# Reading mutations in a minibinder against an Appavirus helix-turn-helix DNA binding domain protein

The surface covered by this binder was an almost entirely helical patch on a helix-turn-helix DNA binding domain protein from Appavirus. Small glycine and alanine residues lay among larger leucines, valines and methionines, with acidic side chains and an arginine nearby. The binder, a minibinder of 65 residues, met this surface mainly through two helices.

Target sequence, possibly a single domain of the protein: MSTPYAGTEGFSGTDTSRDRAETKAASAKRRQNALLRYLRERGPVGATVVDVKDAGRLVIEKGLVTHPLTAEFEHHGTASGTLSILHRAGAIARLTETRDKAHVYVLPEHIDGRPYERFVGNVEKAQIAALDDAVAEIERERSKHSPVDRLGMDVATAMLRARIRDLAAGTP

Starting binder sequence: MITIAQDFRRAFYFVVKYLSKKVGGNPDPKKLVYDILLDFKEGKREFVADDDDEEEEDAIIERFR

The predicted pose of the binder on its target:
Amino acid sequence: MSTPYAGTEGFSGTDTSRDRAETKAASAKRRQNALLRYLRERGPVGATVVDVKDAGRLVIEKGLVTHPLTAEFEHHGTASGTLSILHRAGAIARLTETRDKAHVYVLPEHIDGRPYERFVGNVEKAQIAALDDAVAEIERERSKHSPVDRLGMDVATAMLRARIRDLAAGTP
Amino acid sequence: MITIAQDFRRAFYFVVKYLSKKVGGNPDPKKLVYDILLDFKEGKREFVADDDDEEEEDAIIERFR
């Protein structure tokens, strides 16, 4: 069975590296905006990567556009990559809920109290690691301190752990 | 019985002592320490007011701005 979609190399009309980079950035932004509009129309139902790909396939098969997505979204890399970019940017939430063995994505305003995964970036991971290291050292040193100091050390670790929780959850 | 204000002052000291050593490699290490110290100060203010403690805490926090 042949694939219904050919590669897209050679679509750019420019030869300069700067012009190609700007065209790729504009195309990426266009895809992101299209996916955000699609998720807005989907509401709390949201979309999986499968839903996004199926929407692209419908455009190919029927030539009808009843949603913001274009035929390019039939390609998995386009669907998955665009969802990933929006998730990393915090523009959409990835629910722990799955449909067809894929995570459901929704706009933040559509989470409706359901559990979701926030992307934790390298900066936040480094901050969490520093906080974990400080907590571990305080706990290691605790027995060397007076009972009064140990109470302060316990308050300190509680506050550091609260910050770890907030960083992991994306709370400002 | 140790007062809540004394617990926060000691906790503040331990955060500065142990967290300051761990922020290397962090792209914004001063901001991380600053935010934690500010959280302590704001939590203490709702509970206890002592102008001398506040002045000392402010001076320490400024080192991390």
């Amino acid at each position: 069975m042949s694939t219904p979609y050919a590669g897209t190399e050679g679509f750019s009309g420019t030869d300069t590296s700067r012009d190609r980079a700007e065209t790729k950035a504009a195309s990426a932004k266009r895809r992101q905006n299209a996916l955000l509009r699609y998720l807005r129309e989907r509401g709390p139902v949201g979309a999986t990567v499968v839903d996004v790909k199926d929407a692209g396939r419908l455009v190919i098969e029927k030539g009808l556009v009843t949603h913001p997505l274009t035929a390019e979204f039939e390609h998995h890399g386009t669907a998955s990559g665009t969802l990933s970019i929006l998730h990393r940017a915090g523009a959409i939430a990835r629910l722990t809920e799955t449909r067809d063995k894929a995570h459901v994505y929704v706009l933040p305003e559509h989470i409706d109290g359901r559990p979701y995964e926030r992307f934790v970036g390298n900066v936040e991971k480094a901050q969490i690691a520093a906080l974990d290291d400080a907590v571990a050292e305080i706990e290691r040193e605790r027995s060397k301190h007076s009972p009064v100091d140990r109470l302060g050390m316990d308050v300190a670790t509680a506050m550091l752990r609260a910050r770890i929780r907030d960083l992991a959850a994306g709370t400002p | 019985m140790i007062t809540i204000a004394q617990d926060f002052r000691r906790a503040f000291y331990f955060v500065v002592k142990y967290l300051s050593k761990k922020v290397g490699g962090n792209p914004d290490p001063k901001k991380l320490v600053y935010d934690i110290l500010l959280d302590f100060k704001e939590g203490k203010r709702e509970f206890v007011a002592d102008d001398d403690d506040e002045e000392e805490e402010d001076a320490i926090i400024e080192r991390f701005r």

Binder helix 1 faced the target's Ala130 to Glu141 stretch and the region from His145 to Leu160. Helix 2 reached the target's Val123 and Gln127 at one end and Met159, Leu160 and Arg163 further along.

All structures and changes in binding described here were computed, and none was measured. Each mutant carried one binder mutation and was compared with the parent, meaning the best design up to that point.

## 1. V15L

The V15L mutant, set against the parent, was a weaker predicted binder. Val15, on helix 1, had rested against the target's Ala156 and Leu160, but the leucine version could not be placed reliably. Leucine is also hydrophobic but reaches further, so limited room was a plausible cause. Valine stayed.

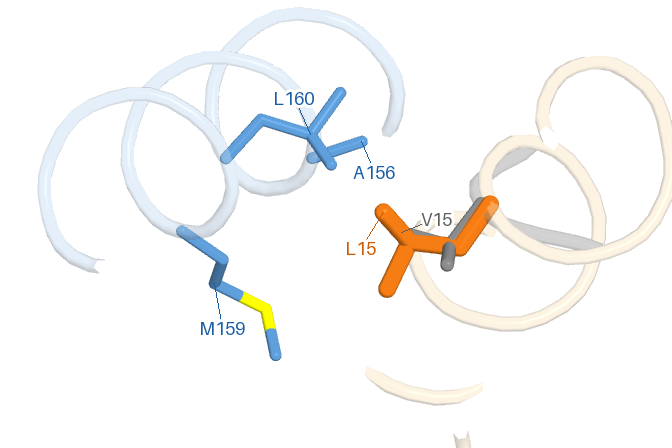
V15L with target Ala156, Met159 and Leu160, showing the old side chain in gray, the new one in orange and target residues in blue. The close-ups each come from a single predicted structure, whose polar contacts are dashed; some don't hold up in repeat predictions, and the text doesn't count them.

## 2. G43L

With G43L present, modelled binding appeared enhanced. Gly43, on helix 2, had made no lasting contact, whereas leucine reached the target's Met159. Covering that nonpolar side chain probably helped, and leucine also suits a helix better than glycine. Elsewhere, binder Arg10 and Asn26 gained contact with target Asp149 and Ala126 respectively, while binder Lys22 neared the similarly charged target Arg140. This mutant became the parent.

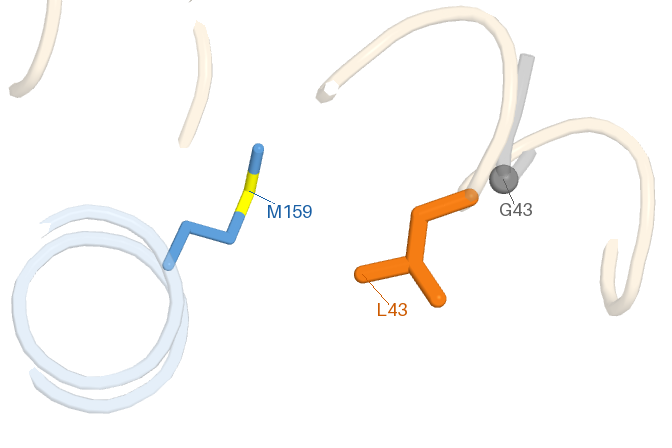
G43L beside the target's Met159.

## 3. D35H

In silico, the affinity of D35H declined steeply relative to the parent. Asp35, on helix 2, had only grazed the target's Arg163, and the mutant gave no trustworthy bound structure. So light a contact hardly explained the loss, although mostly neutral histidine may have removed a useful attraction to the arginine. Aspartate was retained.

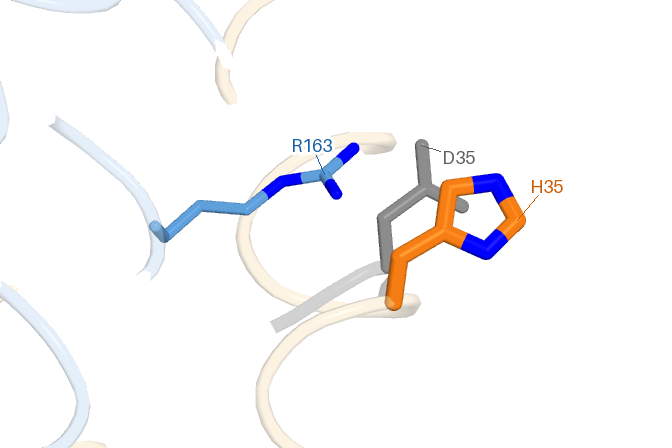
D35H beside the target's Arg163.

## 4. D39R

D39R was predicted to weaken binding severely. Asp39, one turn further along helix 2, had formed a salt bridge with the target's Arg163. No dependable arrangement emerged for the mutant, but reversing the charge would have set one arginine against another, making repulsion a likely cause. The parent was unchanged.

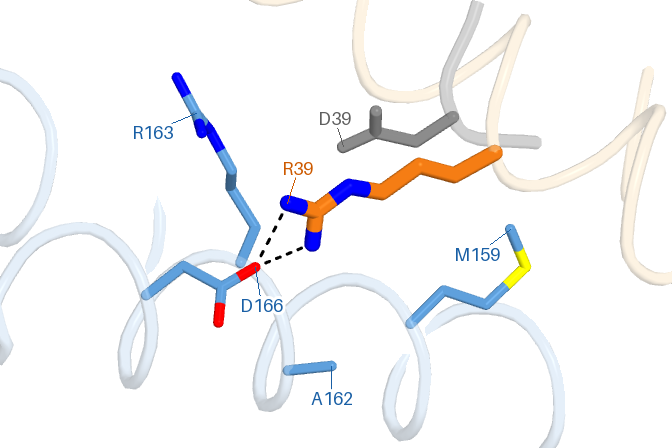
D39R with target Met159, Ala162, Arg163 and Asp166.

## 5. Y18W

The Y18W mutant probably bound far worse, according to the prediction. Tyr18, on helix 1, had lain across the target's Glu137, Ile138 and Glu141. With tryptophan, the binder's placement became uncertain. Both residues are aromatic, so the site may have depended on tyrosine's particular shape or its hydroxyl group. Tyrosine was kept.

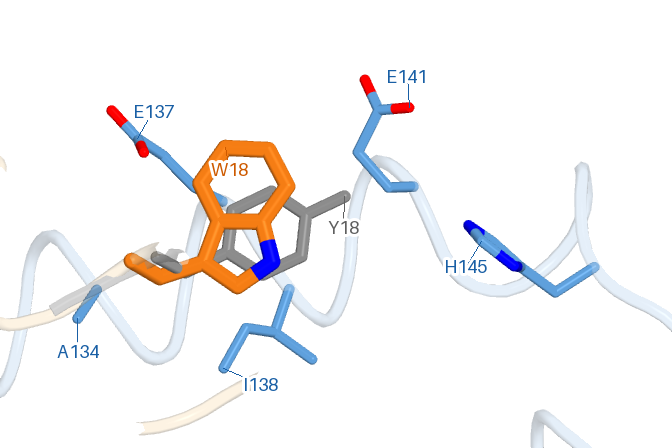
Y18W with target Ala134, Glu137, Ile138, Glu141 and His145.

## 6. P29I

My read on P29I was a probable large gain in computed affinity. Pro29, early in helix 2, had lacked a stable partner, while isoleucine settled against the target's Ala126, Gln127 and Ala130. Alanines leave room for a branched hydrophobic side chain, and filling that room probably drove the gain.

Nearby, binder Leu19 picked up target Ala130 and binder Asp28 picked up target Val123, although binder Lys22 lost close contact with target Ala134 and Glu137. P29I was carried forward with G43L.

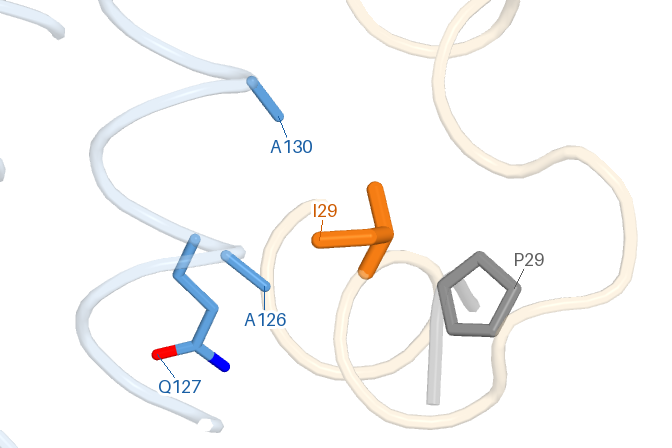
P29I with target Ala126, Gln127 and Ala130.

## 7. Y18M

Set against the new parent, Y18M was a much weaker predicted binder. Methionine still touched the target's Glu137 and Ile138 but missed Glu141. Along helix 1, Phe8, Phe14 and Val15 also lost contacts, despite some gains elsewhere. A flexible chain apparently could not replace tyrosine's ring and hydroxyl, just as the bulkier tryptophan could not. Tyr18 remained.

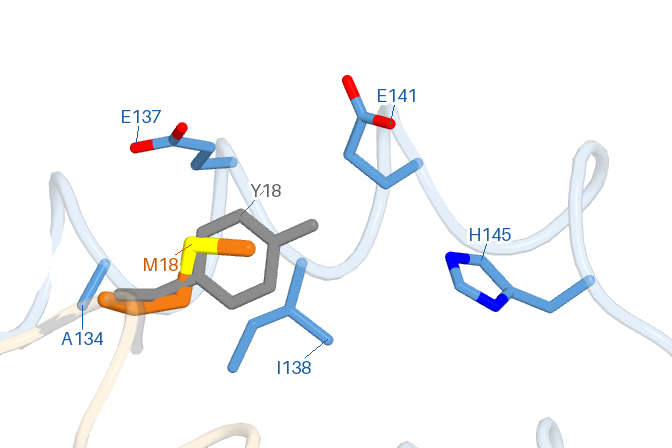
Y18M with target Ala134, Glu137, Ile138, Glu141 and His145.

## 8. D52E

In the presence of D52E, computed binding appeared unaffected. Position 52 sat in a binder loop, where neither acid engaged the target consistently. Binder Arg10 gained contact with target Asp149, and binder Phe8 lost target Val155. A swap that preserved charge away from the interface presumably had little to act on, and it was not adopted.

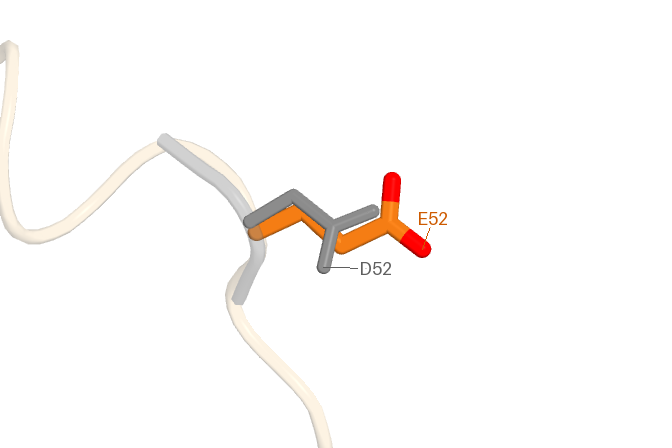
D52E, with no target residue near enough to be drawn.

## 9. V15F

The modelled affinity of V15F declined relative to the parent. Phenylalanine kept valine's contacts with the target's Ala156 and Leu160 and added Met159. However, binder Phe8, Ala11 and Phe14 lost target Val155, Ala156 and Gly152 respectively, even as other contacts formed. Together with V15L, this suggested that extra bulk here disturbed the seating of helix 1. Valine again stayed.

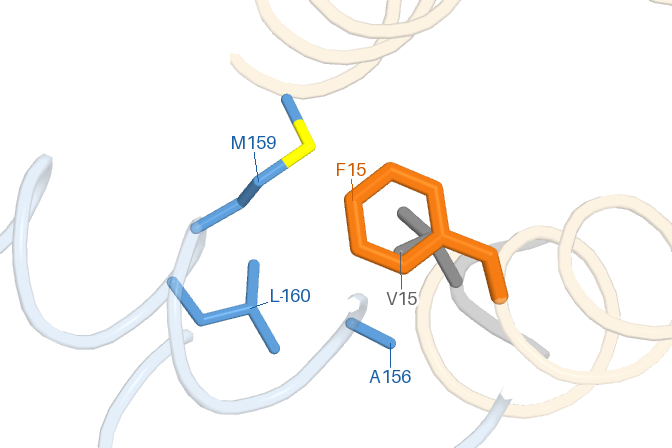
V15F with target Ala156, Met159 and Leu160.

## 10. A11Q

A11Q was predicted to weaken binding. Ala11, on helix 1, had nestled against the target's Gly152, Val155 and Ala156. Glutamine gave up Ala156, and the binder's Phe8, Phe14 and Val15 shed contacts too. Glycine and alanine let helices approach closely, so a long polar side chain was probably hard to accommodate. The parent kept alanine.

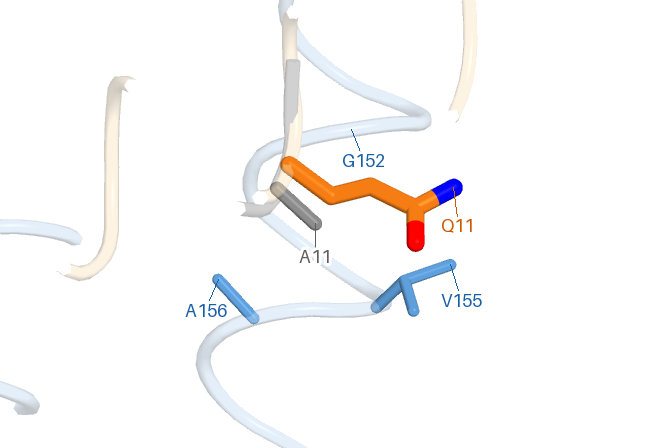
A11Q with target Gly152, Val155 and Ala156.

## 11. D35E

The D35E mutant was expected to bind about as well as the parent. In this parent, Asp35 formed a salt bridge with the target's Arg163, and glutamate preserved it. Read alongside D35H, this suggested that negative charge mattered more here than side-chain length. The mutation was not carried forward.

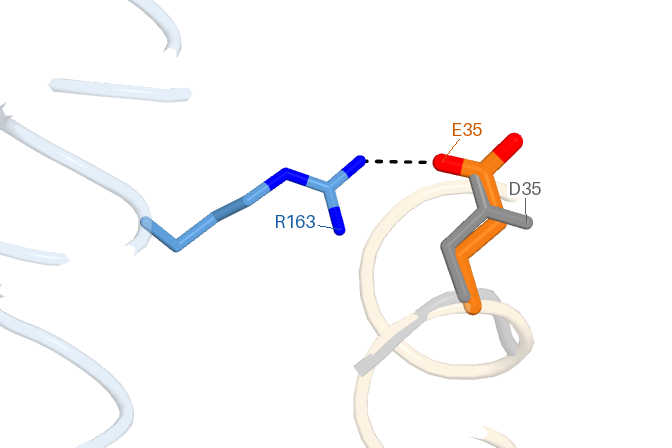
D35E beside the target's Arg163.

## 12. L32P

I read L32P as probably making no real difference to predicted affinity. Leu32, on helix 2, had touched the target's Gln127 and Leu131, and proline exchanged Leu131 for Arg163. Among several gains and losses elsewhere, binder Ile36 took up Leu131, perhaps compensating. Proline often disrupts helices, so the tolerance was somewhat surprising. Leucine remained.

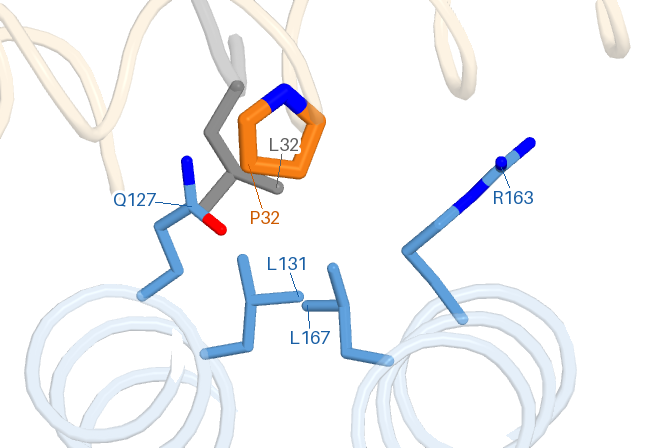
L32P with target Gln127, Leu131, Arg163 and Leu167.

## 13. K22E

Compared with the parent, K22E was an equivalent binder in the prediction. At this helix 1 position, lysine and glutamate both lay against the target's Ala130 and Asp133. Glutamate brought a like charge close to Asp133 with no evident penalty, which the contacts did not explain. Lysine was retained.

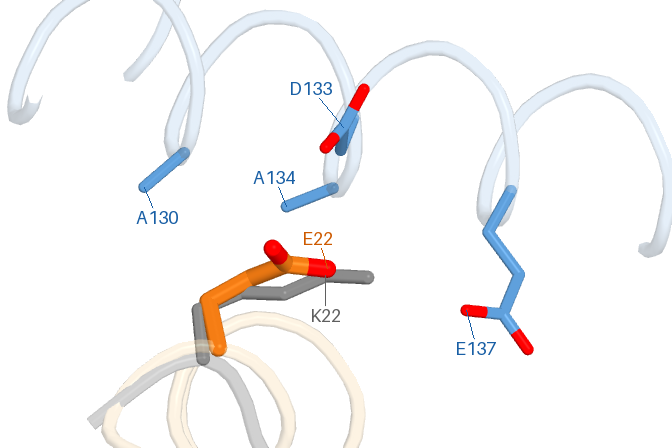
K22E with target Ala130, Asp133, Ala134 and Glu137.

## 14. D7V

With D7V in place, predicted binding appeared enhanced. Asp7, on helix 1, had merely brushed the target's Val148, Leu151 and Gly152, whereas valine sat firmly against Leu151. This nonpolar patch probably suited valine better than a carboxylate, which is costly to remove from water.

Binder Ile2 also gained target Pro147, Val148 and Leu151, although the binder's Phe8, Arg10 and Ala11 gave up contacts. D7V joined P29I and G43L in the parent.

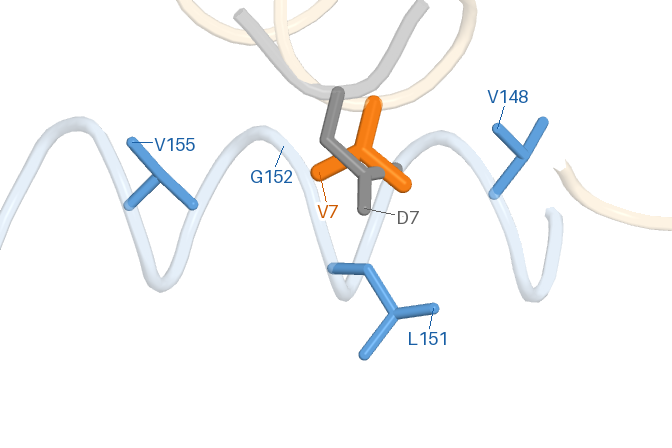
D7V with target Val148, Leu151, Gly152 and Val155.

## 15. L32A

In silico, the affinity of L32A was on par with the parent's. Leu32 had by now been touching the target's Gln127, Leu131 and Arg163, and alanine kept only Gln127. Binder Ile36 again took up Leu131, and binder Ile29 gained target Ala126. As with proline, neighbours seemed able to cover for the missing leucine. The mutation was set aside.

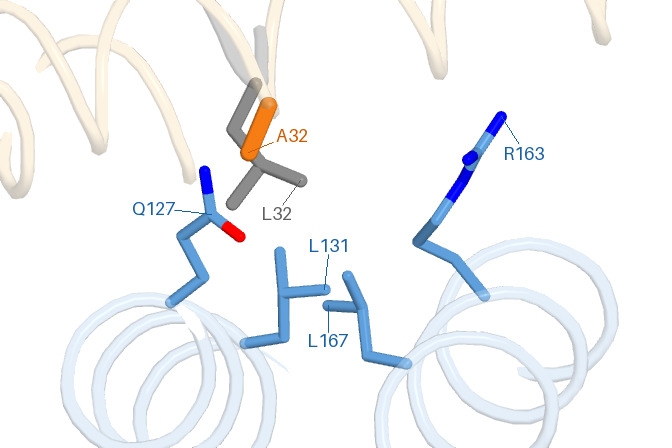
L32A with target Gln127, Leu131, Arg163 and Leu167.

## 16. D39I

D39I was predicted to leave binding unchanged. The salt bridge to the target's Arg163 disappeared, as did binder Leu32's contact with that arginine, and isoleucine leaned on target Met159 instead. Hydrophobic contact may have offset the lost ion pair, which would point to added positive charge as the main problem in D39R. Asp39 stayed.

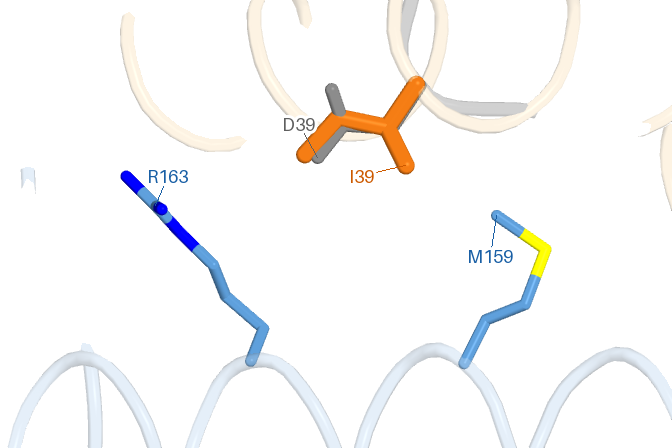
D39I with target Met159 and Arg163.

## 17. I2Q

The I2Q mutant probably bound about equally well, as modelled. Ile2, in the binder's N-terminal loop, had covered the target's Pro147, Val148 and Leu151, while glutamine reached only Val148. These loop contacts apparently contributed little, hinting that the benefit of D7V arose mainly at position 7 itself. The parent was unchanged.

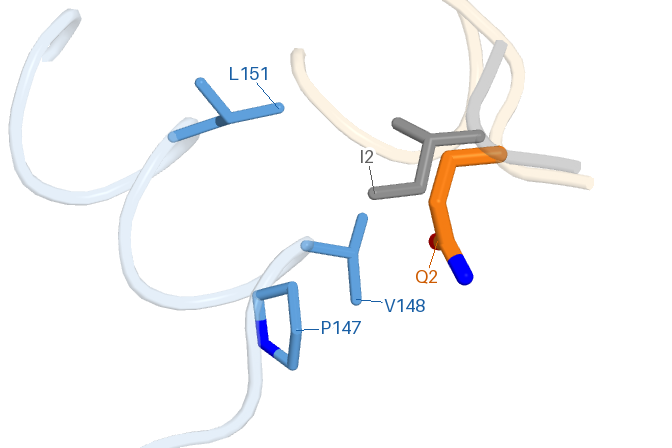
I2Q with target Pro147, Val148 and Leu151.

## 18. D28N

My reading of D28N was that computed affinity probably did not change. Near the start of helix 2, both residues touched the target's Val123 and made a backbone hydrogen bond to its Gln127. Neither interaction needs a charge, which may explain why the similarly sized asparagine served equally. Aspartate was kept.

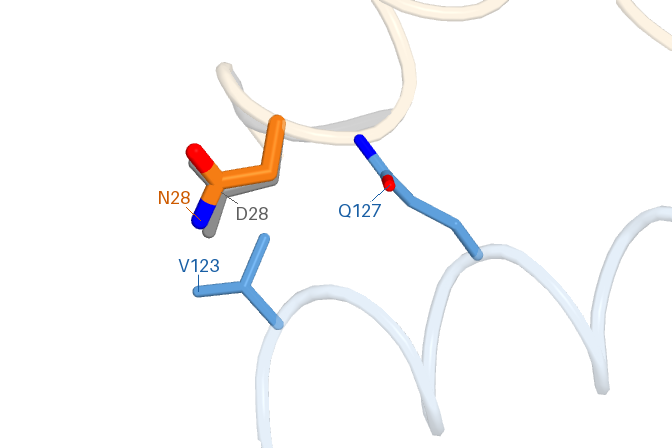
D28N with target Val123 and Gln127.

## 19. V7H

Set against the parent, V7H was a weaker predicted binder. Histidine still met the target's Leu151, but binder Ile2 lost target Pro147 and Leu151, and binder Leu43 lost target Met159. New contacts from the binder's Arg10, Phe14 and Tyr18 evidently did not compensate. Like aspartate, polar histidine probably suited this patch less than valine, which was retained.

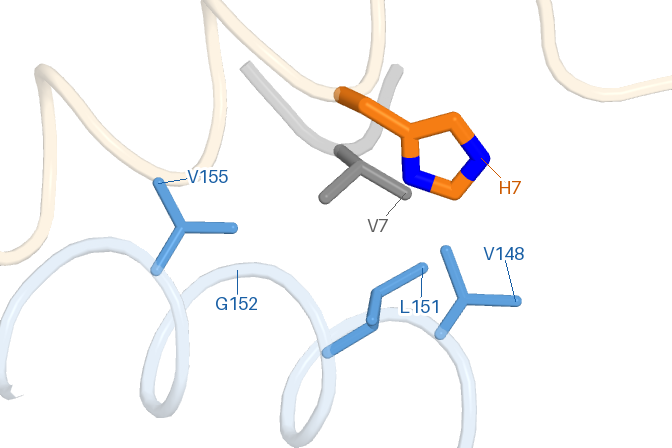
V7H with target Val148, Leu151, Gly152 and Val155.

## The resulting design

The best design of the series carried D7V, P29I and G43L. It was predicted to bind far better than the starting design, and its interface was modelled with confidence.

Final binder sequence: MITIAQVFRRAFYFVVKYLSKKVGGNPDIKKLVYDILLDFKELKREFVADDDDEEEEDAIIERFR

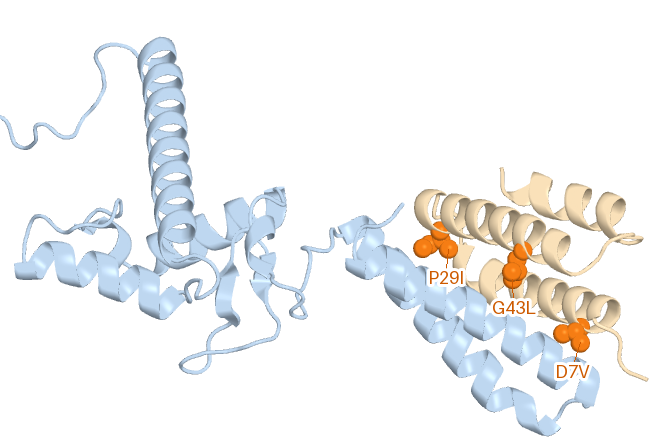
The whole final complex, with the target in pale blue, the binder in pale orange and the side chains from D7V, P29I and G43L as orange spheres.

## What this target wanted from a binder

The predictions favored aliphatic side chains where the binder had left nonpolar target surface poorly covered: valine at position 7 against Leu151, leucine at 43 against Met159 and, with the largest effect, isoleucine at 29 against Gln127 and Ala130.

Along binder helix 1, they favored a close fit: a small alanine at 11 opposite the target's Gly152 and Val155, a compact valine at 15 against its Ala156, and tyrosine at 18 across its Glu137 and Ile138. Near target Arg163, binder position 35 did equally well with either acid, and position 39 with aspartate or hydrophobic isoleucine. Binder positions 2, 22, 28, 32 and 52 tolerated the substitutions tried. The binder's Phe14, Ile36 and Phe40 also lined the interface but were never varied, so their importance remained open.

The changes to avoid, by these predictions, were extra bulk at binder positions 11 and 15, tryptophan or methionine at 18, a polar or charged residue at 7, histidine in place of the acid at 35, and a positive charge at 39 facing the target's Arg163.